# Design review: a minibinder against a Pseudovibrio protoglobin

The target was a protoglobin domain-containing protein from Pseudovibrio, possibly represented by just one domain.

Target sequence: MSLHRPVTSVIPKYRAFLGIDDQMLETARSLWSELEPALEPLLSEFHNKTDKVQGLGERTAARRPALIRKQKAHIALLLNGKLDGAYVASTMRTALAHREEGLPLAWYINSHVVIGEMICKHVAACHEGDPVRARAAEDAICKLVSLDIAVASSAYEAVLLD

The starting design was a helical minibinder of 79 residues: MSKKERRKKFLELILDELRHMPNTSDESIKKLIDMVFEDDDGDKEQSDELLELIKKYIEALKKGDDEKADKYAKKILKH

Co-folded model of the target and the binder:
């Protein structure tokens, strides 16, 4: 008997609680063109940091390009603001991969937090001369990353129950 | 876990989620199909067949035809 709740069903409640309205989703969509060119170096730095913390040594070059590609695709789905079946599928794919590797939920969450902070710093820097836009960009990224963490945690729970 | 077993597990989870999100667009279903085959550029005919089955699954869900939706889900999971 499956005891998990569909990940899809929690998204409206999490959005409402976090204060993610349609204007914030439009702000997020507007940030993609400036964020996308920076994502590969940003994610490369993230993986360098993760390899050191986990004590697994340097990751092989063959796996890192695929991981970065999947991470970029997920961030694109998050920022397009549709929050639909493709977004949920991407979240489930990531949760399954973490489960198969035996990675604890806490590291899954920490990864979202670290990447989210890196993204926030980047978009803030892009709008340094426009404090109103910088604040709107930071708020949008912060709240969407918080949503993504909540949805990712729900997906991890769903994978464990199934 | 083998690629086939991983694909089936992924599809099982996704079909359950799609029951609660039948408004997912054709464009988004295509992106979802890309995830099913991951890094495998594979069999385009098999990918097109799966795309059509998922569209039919969603159409059945929109109409409230649970028997038809279950029939398509079984076909999808055999893919």
């Amino acid at each position: 008997m499956s005891l998990h709740r569909p990940v899809t069903s929690v998204i409206p409640k999490y959005r409402a609680f976090l204060g993610i309205d349609d204007q914030m989703l439009e702000t997020a969509r507007s940030l993609w063109s400036e964020l996308e060119p920076a994502l590969e170096p940003l994610l490369s730095e993230f993986h360098n940091k993760t390899d050191k913390v986990q004590g697994l040594g340097e990751r092989t070059a063959a796996r890192r390009p695929a991981l970065i590609r999947k991470q970029k695709a997920h961030i694109a789905l998050l920022l397009n603001g549709k929050l639909d079946g493709a977004y949920v599928a991407s979240t489930m794919r990531t949760a399954l991969a973490h489960r198969e590797e035996g990675l604890p939920l806490a590291w899954y969450i920490n990864s979202h937090v670290v990447i989210g902070e890196m993204i926030c710093k980047h978009v803030a820097a892009c709008h340094e001369g426009d404090p109103v836009r910088a604040r709107a960009a930071e708020d949008a990224i912060c709240k969407l990353v918080s949503l993504d963490i909540a949805v990712a945690s729900s997906a991890y729970e769903a994978v464990l129950l199934d | 876990m083998s690629k086939k077993e991983r694909r089936k597990k992924f599809l099982e989870l996704i079909l359950d989620e799609l029951r609660h999100m039948p408004n997912t667009s054709d464009e988004s279903i295509k992106k979802l199909i890309d995830m099913v085959f991951e890094d495998d550029d594979g069999d385009k005919e098999q990918s097109d067949e799966l795309l059509e089955l998922i569209k039919k699954y969603i159409e059945a869900l929109k109409k409230g035809d649970d028997e038809k939706a279950d029939k398509y889900a079984k076909k999808i999971l055999k893919h």

Its site spanned the target's N-terminal segment around P6–T8, the largely helical stretch from K82 to E100, and the C-terminal D162. All structures and binding effects described here were computed, not measured.

## Trial 1

D16Y in binder helix 1 and T24L in the following loop were together expected to enhance affinity. Where D16 had only grazed target H4, tyrosine lay against target P6. Leucine gave up threonine's hydrogen bond to the backbone of target G85 but packed on both D84 and G85. Added nonpolar contact may have outweighed that loss. This variant became the working design.

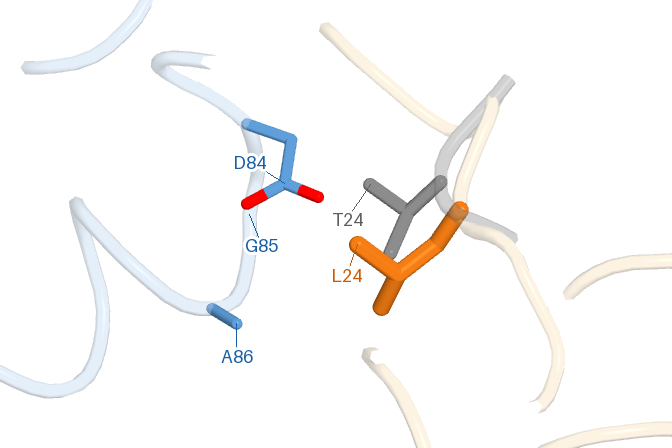
T24L beside target D84, G85 and A86, with the old side chain gray, the new one orange and target residues blue. Here and below, any dashes link polar atoms that lie close in one sampled model; a bond that most other predictions lack is treated as absent in the text.

## Trial 2

M1I at the binder's N-terminus, with R6W, K9R and F10D in helix 1, was expected to reduce affinity sharply and was dropped. The variant could not be placed reliably. R6 had formed a salt bridge with target E100, which tryptophan cannot make, and F10 had rested on target A89, M92, R93 and L96. Putting a carboxylate on that largely nonpolar surface was a plausible cost.

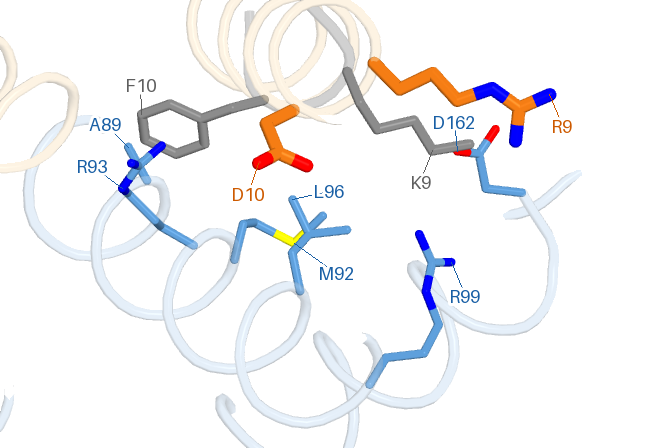
F10D and K9R near target A89, M92, R93, L96, R99 and D162.

## Trial 3

Combining L13S in helix 1 with L32M in helix 2 was expected to reduce affinity, so neither was kept. Serine packed on target M92, which leucine had only brushed, and methionine extended position 32's reach from target A89 to G85 and A86. Some packing by binder K9 and E17 disappeared, but the contacts did not clearly explain the decline.

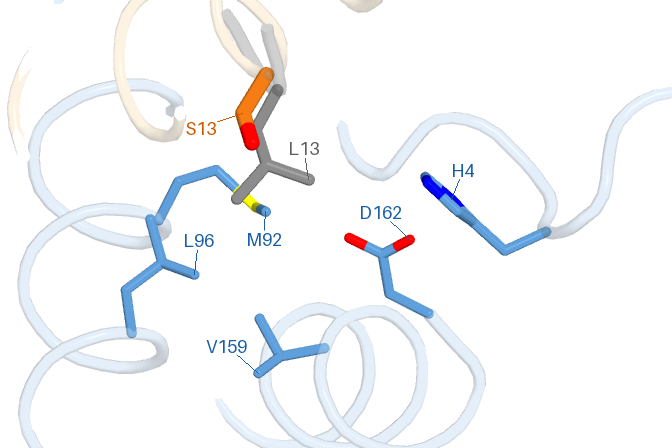
L13S with target M92, L96, V159 and D162.

## Trial 4

E12R in helix 1 and I29V in helix 2 were expected to enhance affinity, and both entered the working design. Neither original residue had touched the target consistently, nor did the new valine. Arginine, however, formed a salt bridge with target D162. Reversing the charge near the target's acidic C-terminus was the likelier source of the gain.

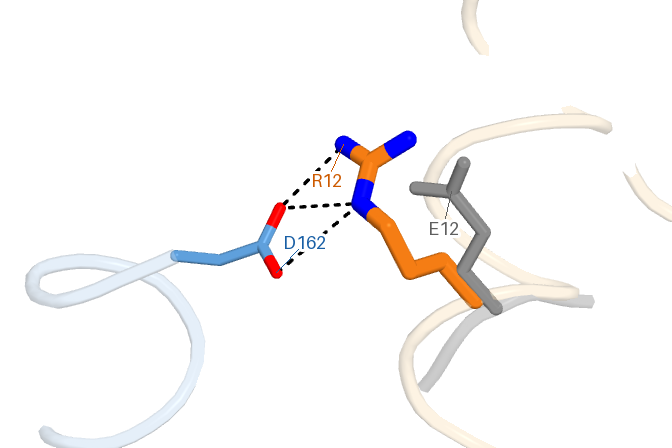
E12R and target D162.

## Trial 5

F10D, E17L and L18F in helix 1, plus the loop mutation E38K, were expected to reduce affinity greatly. No dependable pose emerged, and the set was discarded. Besides replacing F10's ring, it removed E17's hydrogen bonds to the target's V7 and T8 backbone and T8 side chain. It also put a positive charge where E38 had paired with target K70 and R93. Any of these could have been costly.

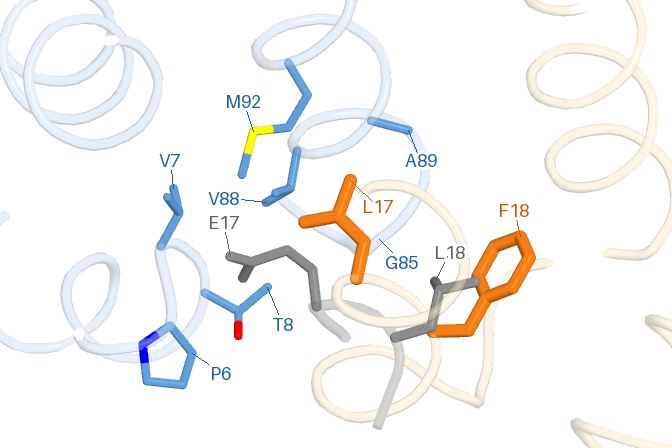
E17L and L18F, with the variant laid onto the earlier design's pose, near target P6, V7, T8, G85, V88, A89 and M92.

## Trial 6

With M1N and M21Y in loops and F10L and L13F in helix 1, affinity was expected to stay about the same, and the working design stood. L10 kept contact with target M92 and R93 while trading A89 for L96. F13 additionally reached target L96 and V159, and Y21 exchanged target D84 for P6 and S9. Position 10 thus appeared to tolerate another hydrophobic residue, although its neighbor may have compensated.

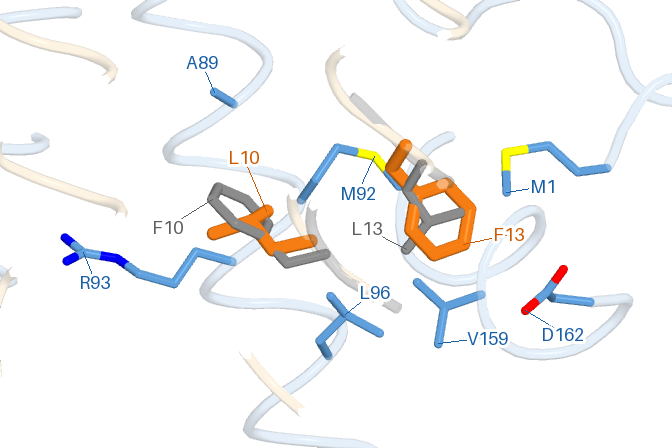
L13F and F10L against target A89, M92, R93, L96, V159 and D162.

## Trial 7

A large reduction in affinity was expected from E17V in helix 1 with S28A in helix 2, and both were set aside. The binding pose became uncertain. Neither new side chain can form hydrogen bonds, so the likely costs were E17's links to target V7 and T8 and S28's link to target D84.

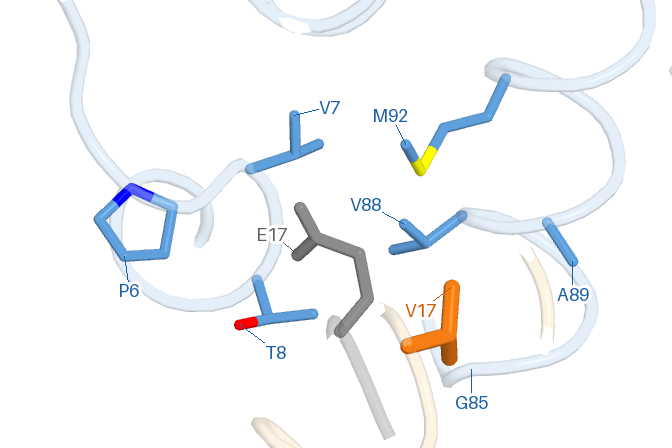
E17V near target P6, V7, T8, V88 and M92.

## Trial 8

L13V in helix 1 and L24W in the loop were expected to enhance affinity and were carried forward. Valine kept contact with target M92 but lost D162. Tryptophan left target D84 and spread across G85, V88 and A89, while binder S28 gained a hydrogen bond to the backbone of target A86. Glycine and alanine leave a helix surface exposed, which probably suited the broad indole ring.

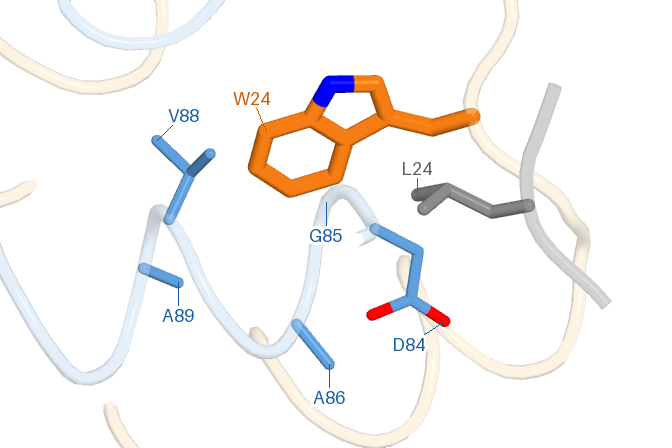
L24W over target D84, G85, A86, V88 and A89.

## Trial 9

L32I in helix 2 and K62R in helix 3 were expected to reduce affinity and were not adopted. Isoleucine packed more definitely on target A89, while position 62 remained out of steady contact. Binder F10 and I14 both lost target M92, suggesting that the local gain came at the expense of helix 1's fit.

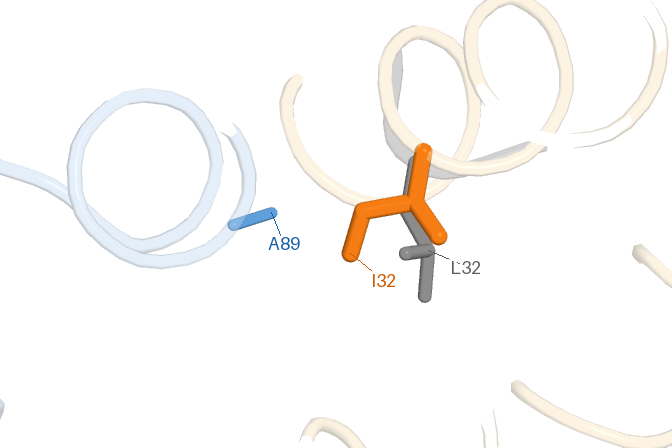
L32I beside target A89.

## Trial 10

V13L and H20Y in helix 1, with K31I and M35I in helix 2, were expected to enhance affinity, giving a new working design. The restored leucine reached beyond target M92 to A158, V159 and D162. Tyrosine kept histidine's contact with target P6 and added T8 and S9. The isoleucines retained their predecessors' partners: target A86 for I31, and A89, S90 and R93 for I35. Binder K9 also gained a hydrogen bond to the backbone of target V159. Broader nonpolar coverage plausibly helped, though no mutation could be credited alone.

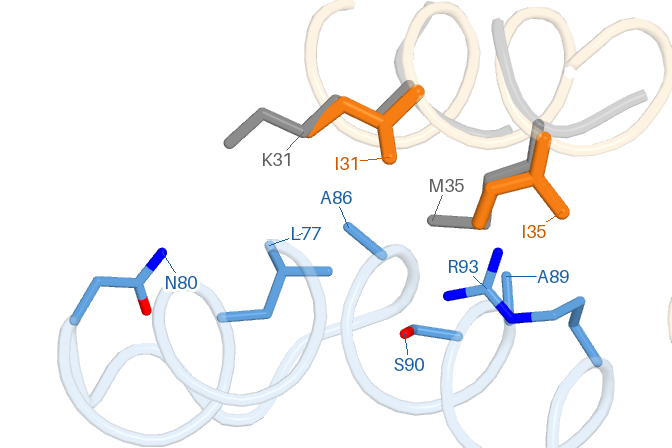
M35I and K31I facing target L77, A86, A89, S90 and R93.

## Trial 11

F10W and E17Q, both in helix 1, were expected to reduce affinity severely and were rejected. The variant had no trustworthy pose. Tryptophan may have crowded F10's place on target A89, M92 and R93. Glutamine resembles glutamate in size, but its neutral amide is a weaker acceptor for hydrogen bonds such as those from target V7 and T8.

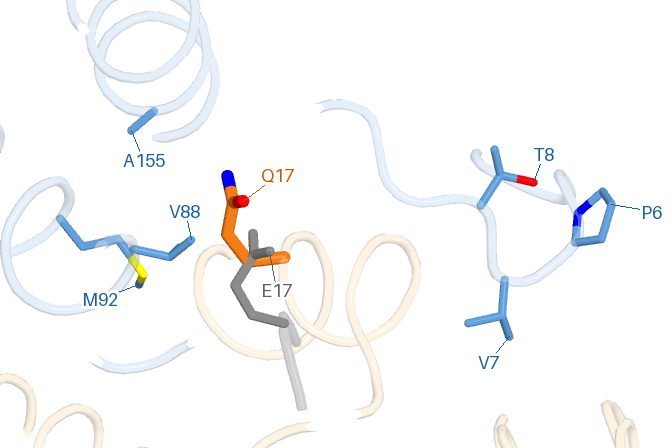
E17Q with target P6, V7, T8, V88 and M92.

## Trial 12

Pairing E17Q with S28M in helix 2 was expected to reduce affinity steeply, leaving the working design unchanged. Placement was again unreliable. The recurrence strengthened suspicion of E17Q, but methionine also removed the small hydroxyl that had bonded to target D84 and the A86 backbone.

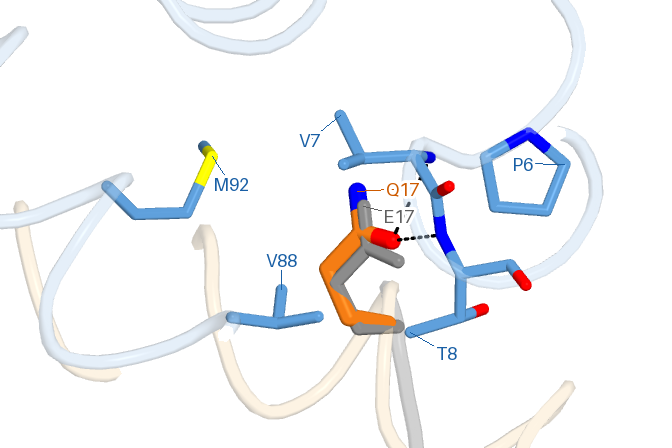
E17Q beside target P6, V7, T8, V88 and M92.

## Trial 13

Y16P and Y20E in helix 1, with W24L and D43N in loops, were expected to reduce affinity and were not retained. Proline lost Y16's packing on target H4 and P6 and its hydrogen bond to the H4 backbone. E20 no longer reached target S9, and L24 exchanged target A89 for D84. Position 43 stayed out of steady contact. Removing the aromatic rings probably thinned the interface, and proline may have distorted the helix.

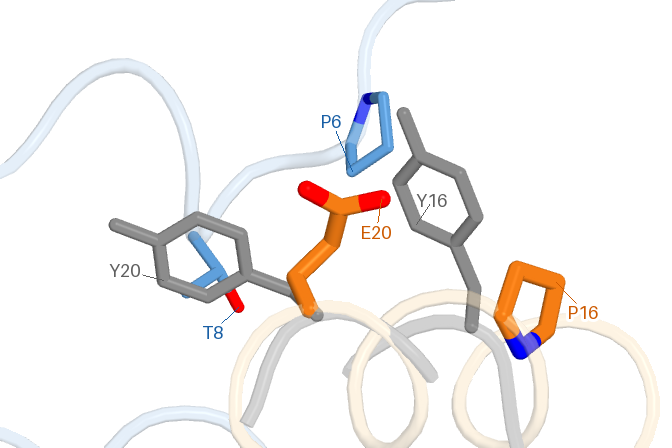
Y20E and Y16P near target P6 and T8, with the old binder laid onto the new pose.

## Trial 14

For K9Y and I14F in helix 1, affinity was expected to be greatly reduced, and neither went forward. Tyrosine kept the hydrogen bond to target V159 but lost packing there, along with the positive charge near target D162. F14 added target M92 to A89, while binder F10 lost A89 and L13 lost A158. Crowding may have displaced these neighbors, though such modest shifts did not fully explain so large a drop.

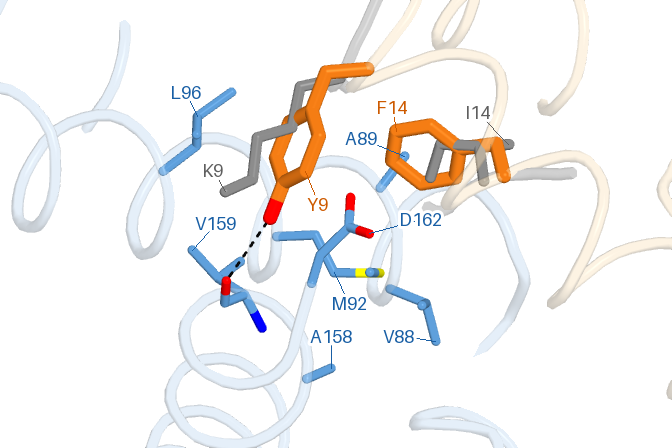
K9Y and I14F near target A89, M92, L96, A158, V159 and D162.

## Trial 15

F10Q in helix 1 and W24Y in the loop were expected to reduce affinity markedly and were dropped. No pose could be assigned with confidence. Tyrosine preserved an aromatic ring at position 24, so the likelier cause was a polar amide replacing F10 against target A89, M92 and R93.

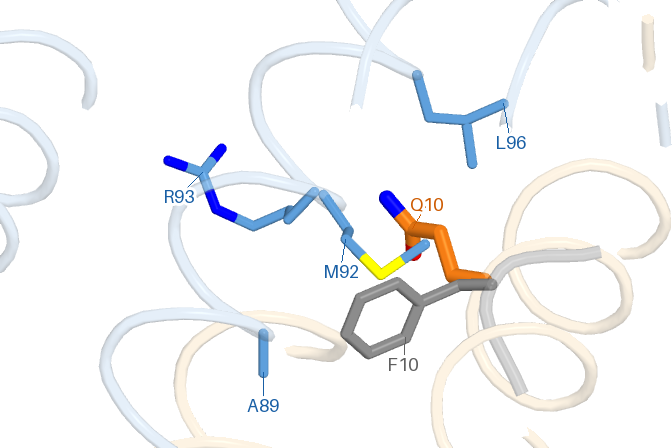
F10Q facing target A89, M92, R93 and L96.

## Trial 16

E17T in helix 1 with W24S in the loop was expected to reduce affinity by a wide margin and was discarded. The binder shifted. Threonine lost the hydrogen bonds to target V7 and T8 and packed on G85, V88 and A89 instead. Serine bonded to the backbone of target G85 and A86, apparently too little to replace the carboxylate and indole.

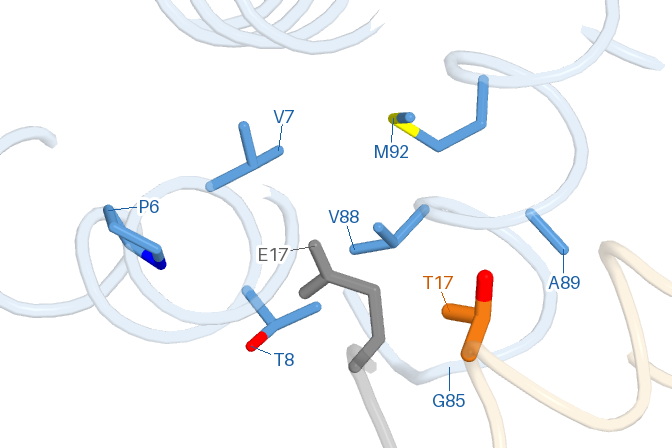
E17T near target P6, V7, T8, G85, V88, A89 and M92.

## The resulting design

The best design came from trial 10 and carried E12R, D16Y, H20Y, T24W, I29V, K31I and M35I. Its modelled interface was confident, and its predicted affinity far exceeded the start's.

Final sequence: MSKKERRKKFLRLILYELRYMPNWSDESVKILIDIVFEDDDGDKEQSDELLELIKKYIEALKKGDDEKADKYAKKILKH

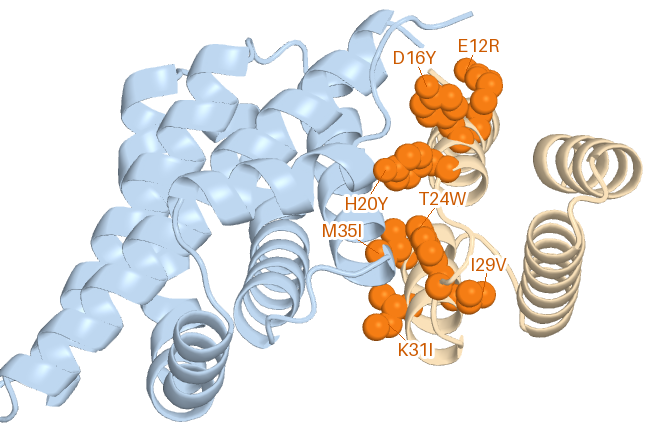
The whole final complex, with the target pale blue, the binder pale orange and side chains differing from the start as orange spheres.

## What the predictions favored

The predictions favored glutamate at binder position 17, hydrogen-bonded to target V7 and T8, and a moderately sized hydrophobic residue at 10, against target M92 and R93. Every variant that replaced E17 or made position 10 polar fared far worse, although each carried other mutations.

Around these anchors, the preferred binder had tyrosines at 16 and 20 over target P6, tryptophan at 24 over target G85 and A89, and serine at 28 beside target D84. Aliphatic residues at 13, 14, 31 and 35 completed the packing. Complementary charges lined the edges: binder R6 with target E100, binder K9 and R12 near target D162, and binder E38 and D39 near target K70.

The changes to avoid were removing the carboxylate at 17, putting polar groups at 10, stripping the peripheral aromatic rings and, more tentatively, adding bulk at 9 and 14 together.